The site on GlcNAc-PI de-N-acetylase poses a mixed chemical problem: a binder has to satisfy the backbone of an exposed β-strand while accommodating the leucines, arginines and glutamates on and around it.

The target sequence is: MIQQFSPETSDMSARSHRDPVRGRTVVVMHAHPDDEAIFTGATIRRLADRGARVVLITATLGDLGASFVPLAPGETIVQRRTAELERAAELLGVARLALLGRRDSGLPGAADNVHPAALAAAAPGQVAAEVASIIEREGAEAIVHDDAFGIYGHPDHVAVNRIGTLAAQMSGVTSYQTTVDRDYLHEARPHLVHAAARATALPYGIPADQVELSVTASGEELVAKRAAISAHHSQIRPGELDGAAFGDAYGHEWYLRTGAAAVLDELTESVPMVVAAPAQA

The starting minibinder, 91 residues long, is: MKIPLDELLRLLEEADGNLRPKISSEDDPEEVDVRIRRRGDDLDVTVAFRGERFTFRLNPEEEYPGDVVRLGDKRVRIRLIGGEFSVEVIR

Predicted complex (target, then binder):
Amino acid sequence: MIQQFSPETSDMSARSHRDPVRGRTVVVMHAHPDDEAIFTGATIRRLADRGARVVLITATLGDLGASFVPLAPGETIVQRRTAELERAAELLGVARLALLGRRDSGLPGAADNVHPAALAAAAPGQVAAEVASIIEREGAEAIVHDDAFGIYGHPDHVAVNRIGTLAAQMSGVTSYQTTVDRDYLHEARPHLVHAAARATALPYGIPADQVELSVTASGEELVAKRAAISAHHSQIRPGELDGAAFGDAYGHEWYLRTGAAAVLDELTESVPMVVAAPAQA
Amino acid sequence: MKIPLDELLRLLEEADGNLRPKISSEDDPEEVDVRIRRRGDDLDVTVAFRGERFTFRLNPEEEYPGDVVRLGDKRVRIRLIGGEFSVEVIR
């Protein structure tokens, strides 16, 4: 419609002002540096593009992760992964990155599970109060955290579910739970969750008919997601994200919801009214 | 800025609980205003740039590995770890 460049340019500004997502705040919480991009990257990018304020909480420092690339002289894995996370957050349009500073708990049954600083060893109510304080001070209407199984059973992801559930209850806000559609992400769609689930030796995701909300990435959102995952150079094998299959494997993000419909529910709405309405005035 | 926490607390006492440094990066001299204020046992660290602001509340007895907040085209990292306080403009 060529008329969109007429005197109705001020209407484009007004439509932008009336976007149901604009000005709304959401907390997105994940266990490890890289999770934000892998499981919620397109959702975060869309929220930011539409004018929402996204507050990203990363619970652990990723200190037990190996590096697929050499570290610089004197550089620790924590320093490297923190820098990678900061870059990924920038690429996704995150307004605030908050680090809880807990230690990675390791795989199920590892000795690290009981380390005093490990996330899985922390009292979940205490960590939830820290998260609830962030929710309150930011004025967030919802928190996104992991599903009940931690997506693939990692103790830190299970802890993020417990912490997020309590924080949502303490704050009286909607809880969205990040998951994956196991029927969609079968072996023919290579995804990092497969290797993660092999490492825990536990099932991952949920059946398709239990998914309550999904976000399908646009081409631009998929580009941003790929860039944000790739920013985690220490964690992504060379060639891991190459090939035509990336869009199929990473182009969808899936959620459950507890509580009232909130900002993520606005992301699945069709867009035709934003473009069409001002052209008729 | 980077400063040992015990030195920061001493400076705050000398300044009646209120410090107002300005920070920038080597690559961009445009300054971000900082206000560090004592609030009971906590510290309020406010960063402000071009009408945008963010206040981070620190308990000096806890560690903060680093929050990053966006203010316009600036990103500001706030950290308290290993007995060192920092508030810095990052790329």

All structures and outcomes here come from computation, and none has been checked at the bench.

The binder's fifth strand pairs with the target's strand, V68 and R70 making backbone hydrogen bonds to target L97 and A95, respectively. Around this seam, binder D67, R75 and R77 form salt bridges with target R96, E90 and E86. Each candidate is compared with the parent sequence, meaning the best design so far.

The mutation V69→A makes the design much less likely to bind, by the model. Binder V69 only grazes target A95 and R96, yet with alanine the complex cannot be modelled reliably. Since it lies between the strand-pairing residues, valine's β-branched side chain may help hold that strand in shape.

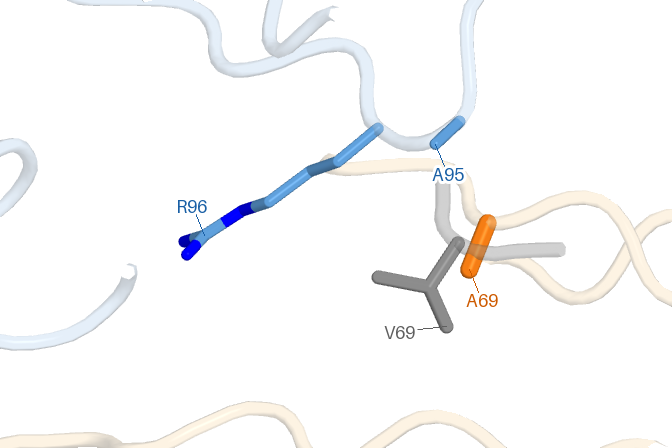
V69→A beside target A95 and R96, with the old side chain in gray, the new one in orange and the target's residues in blue. The close-ups each come from a single predicted structure, whose polar contacts are dashed; the discussion ignores those that don't recur across predictions.

Next door, R70→I is computed to be strongly unfavorable. Binder R70 lies against target A95 as well as pairing with its backbone, and the candidate has no dependable binding position. Isoleucine keeps the same backbone groups, so the loss presumably reflects side-chain shape or charge.

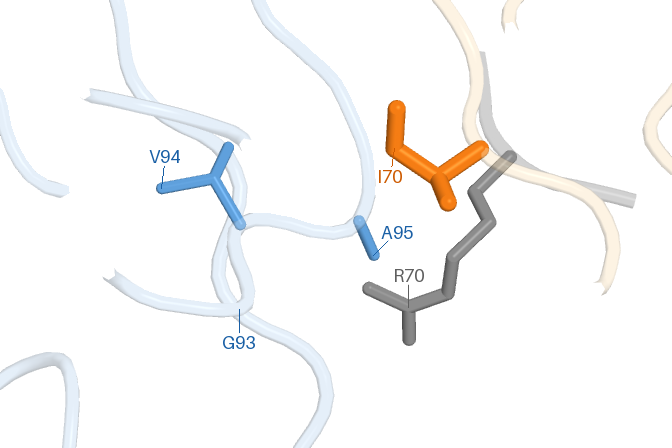
R70→I with target G93, V94 and A95.

D42→F, in the binder's third strand, is expected to enhance affinity greatly. Neither aspartate nor phenylalanine makes a persistent contact with the target, so the contacts do not explain the gain. This candidate becomes the parent sequence.

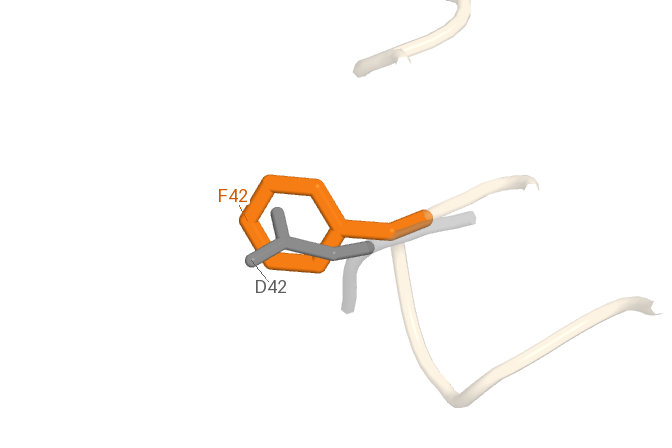
D42→F, with no target residue near enough to be drawn.

The pair D67→E/R75→E is predicted to be very harmful. In the parent sequence, binder D67 bridges to target R96, rests on A98 and hydrogen-bonds to the backbone of L99, while binder R75, in the sixth strand, lies against target E90. No credible complex emerges for the candidate. Glutamate may be too long at 67, or be repelled by E90 at 75; the effects cannot be separated.

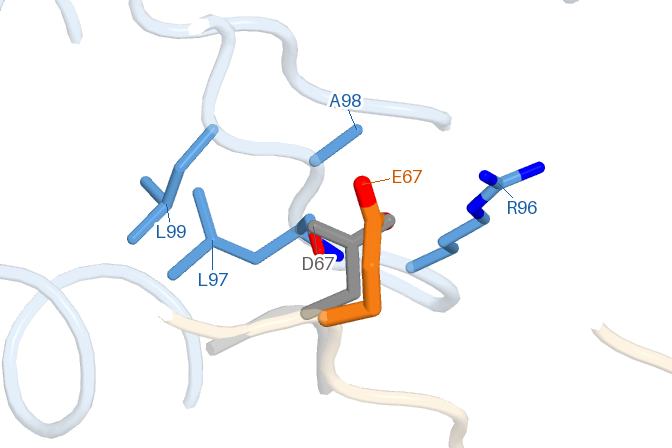
D67→E laid onto the earlier design's pose, with target R96, L97, A98 and L99.

F54→M/V69→I is expected to reduce affinity sharply. Binder F54, in the fourth strand, sits against target R96, and V69 brushes target R53, A95 and R96. The candidate's placement is uncertain. Trading a flat ring for a flexible chain could loosen the packing on arginine, or the larger isoleucine could crowd the seam.

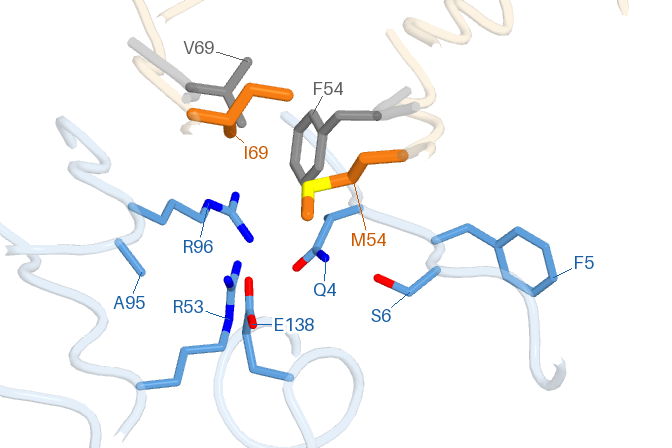
F54→M/V69→I among target residues including R53, A95, R96 and E138.

With F54→N/G66→E, the model finds binding far less likely. Asparagine removes the ring that meets target R96, while glutamate replaces a loop glycine that just reaches target L99. Either change could be responsible, and there is no trustworthy structure from which to read new contacts.

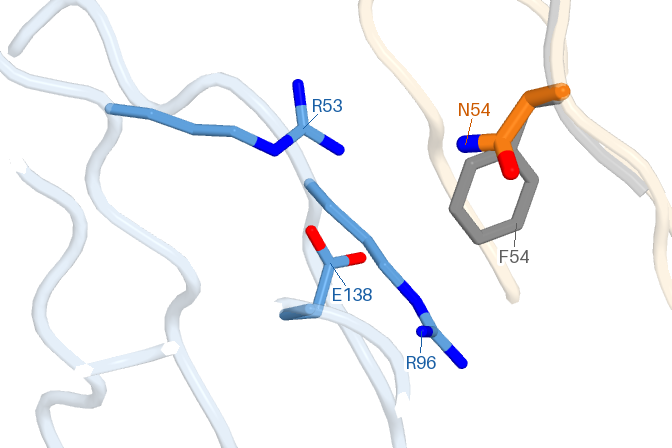
F54→N laid onto the earlier design's pose, with target R53, R96 and E138.

P65→I, in the same binder loop, is computed to be highly unfavorable. Isoleucine nestles against target L61 and L99 just as proline does, but the binder shifts, and its R57 no longer sits near target R137. Even relief of that like-charge pairing does not compensate. Proline probably contributes a loop geometry that hydrophobicity alone cannot replace.

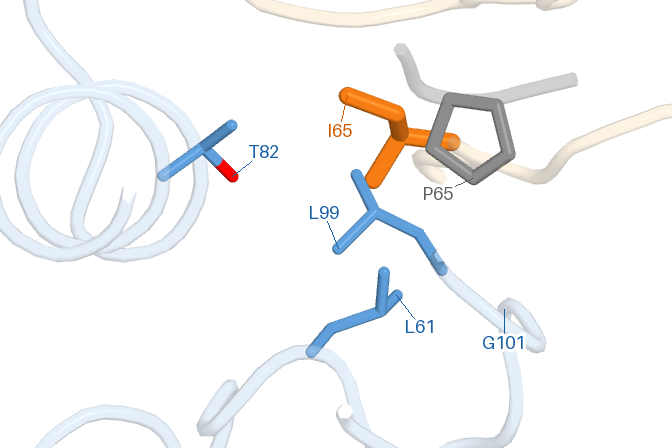
P65→I with target L61, T82, L99 and G101.

The combination R57→D/Y64→A is predicted to be helpful. At binder position 57, in the fourth strand, a positive charge close to target R137 gives way to an aspartate that forms a salt bridge with it. Loop position 64 has no lasting target contact as tyrosine or alanine. Turning repulsion into attraction is a plausible explanation, although neither mutation is tested alone. Both join F42 in the parent sequence.

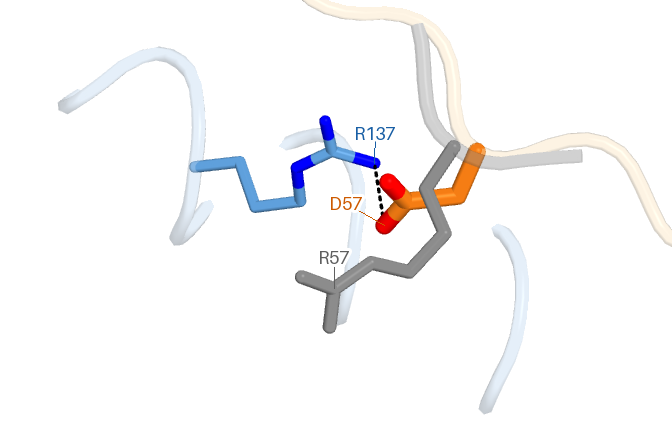
R57→D with target R137.

G66→L is expected to reduce affinity substantially. The glycine's light touch on target L99 gives way to a complex the model cannot settle. Leucine might seem a good neighbor for leucine, but this binder loop may lack room for a side chain, or need backbone angles that come easily only to glycine. Either reading also fits the earlier candidate containing G66→E.

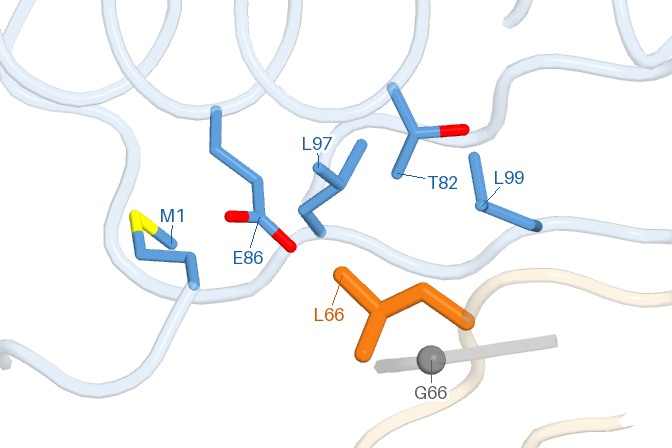
G66→L with target residues including T82, E86, L97 and L99.

A candidate carrying G66→L/D67→V is much less likely to bind, by the model, and adopts no well-defined position. Besides altering the glycine near target L99, it removes the carboxylate that pairs with target R96. Because G66→L is already damaging alone, this says little about the valine.

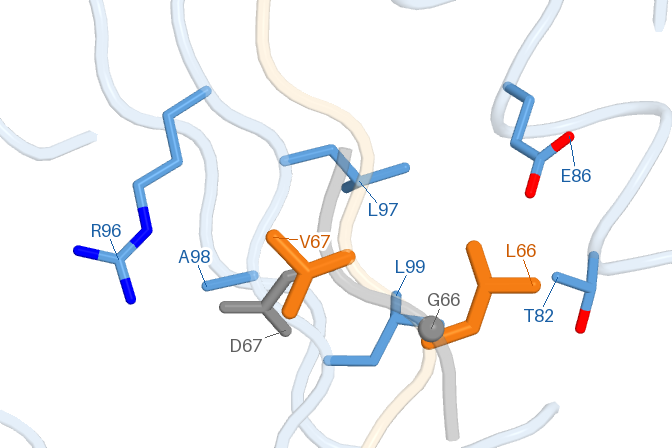
G66→L/D67→V laid onto the earlier design's pose, with target T82, E86 and R96 through L99.

F54→E/G66→L is computed to be severely unfavorable. In principle, glutamate could replace the ring's packing against target R96 with a salt bridge, but no reliable complex appears to support that. The leucine replacing glycine near target L99 could account for the loss by itself.

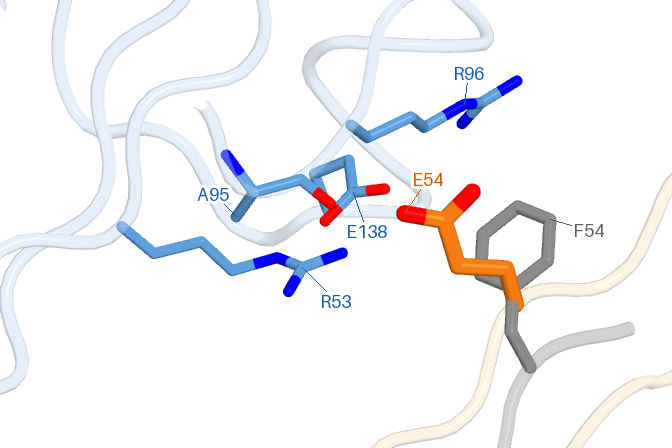
F54→E laid onto the earlier design's pose, with target R53, A95, R96 and E138.

Making D57→E/D67→V is predicted to be very harmful. These binder aspartates form salt bridges with target R137 and R96, respectively, and with both replaced the binding arrangement is unresolved. Glutamate keeps the charge at a longer reach, whereas valine has none, so the second change is chemically more drastic, though either could contribute.

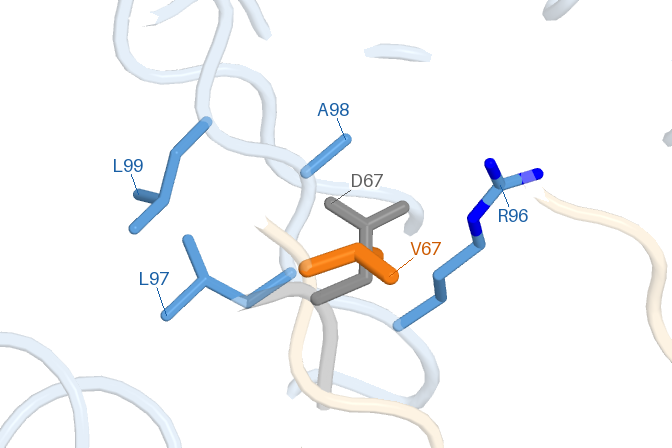
D67→V with target R96, L97, A98 and L99.

For D44→E/D67→V, affinity is expected to fall steeply. Binder D44, in the third strand, has no sustained contact with the target, whereas D67 engages target R96, A98 and L99. The model again cannot place the binder with any assurance, and suspicion falls on the recurring valine.

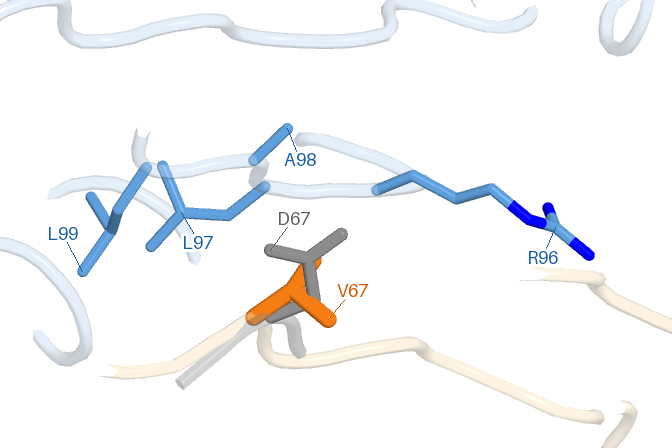
D67→V beside the target stretch from R96 to L99.

On its own, D67→V is computed to be strongly unfavorable, and yields no convincing complex. Valine suits a β-strand, but its side chain can neither pair with target R96 nor hydrogen-bond to the backbone of L99. This mutation is therefore sufficient for a large loss, probably through those polar interactions, and the separate effects of D57→E and D44→E remain unknown.

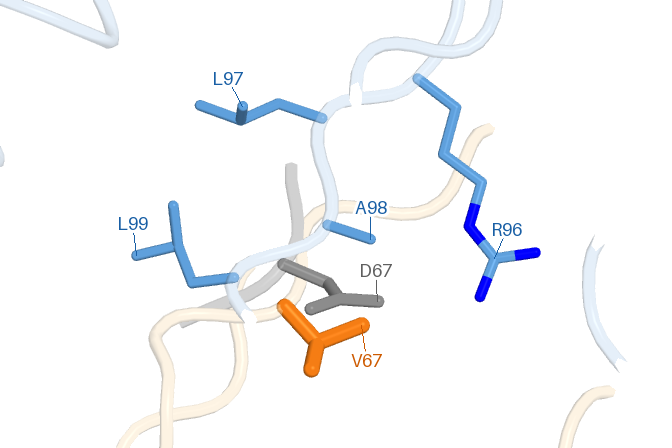
The single mutation D67→V with target R96, L97, A98 and L99.

The best design overall carries D42→F/R57→D/Y64→A. By the model it is far more likely to bind than the starting design, and its interface is predicted with confidence.

Its sequence is: MKIPLDELLRLLEEADGNLRPKISSEDDPEEVDVRIRRRGDFLDVTVAFRGERFTFDLNPEEEAPGDVVRLGDKRVRIRLIGGEFSVEVIR

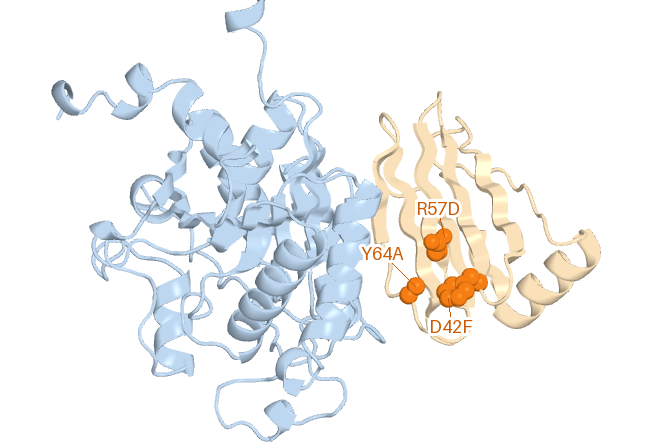
The whole final complex, with the target in pale blue, the binder in pale orange and the side chains that differ from the start as orange spheres.

The predictions favor a binder that pairs its backbone with target L97 and A95 through positions 68 and 70, then matches the surrounding charges. In the best design, aspartates at 57 and 67 meet target R137 and R96, arginines at 70 and 75 meet E90, and arginine at 77 meets E86. Binder F54 and V69 lie against target R96, and P65 against target L99 and G101, although the need for F54 is never tested separately. Phenylalanine at 42 is favored without steady target contact.

The changes to avoid, by the model, are alanine at 69, isoleucine at 70, valine in place of the aspartate at 67, and bulky aliphatic replacements for P65 or G66. This target appears to prefer a well-shaped strand and loop with complementary charges over added hydrophobic bulk along the seam.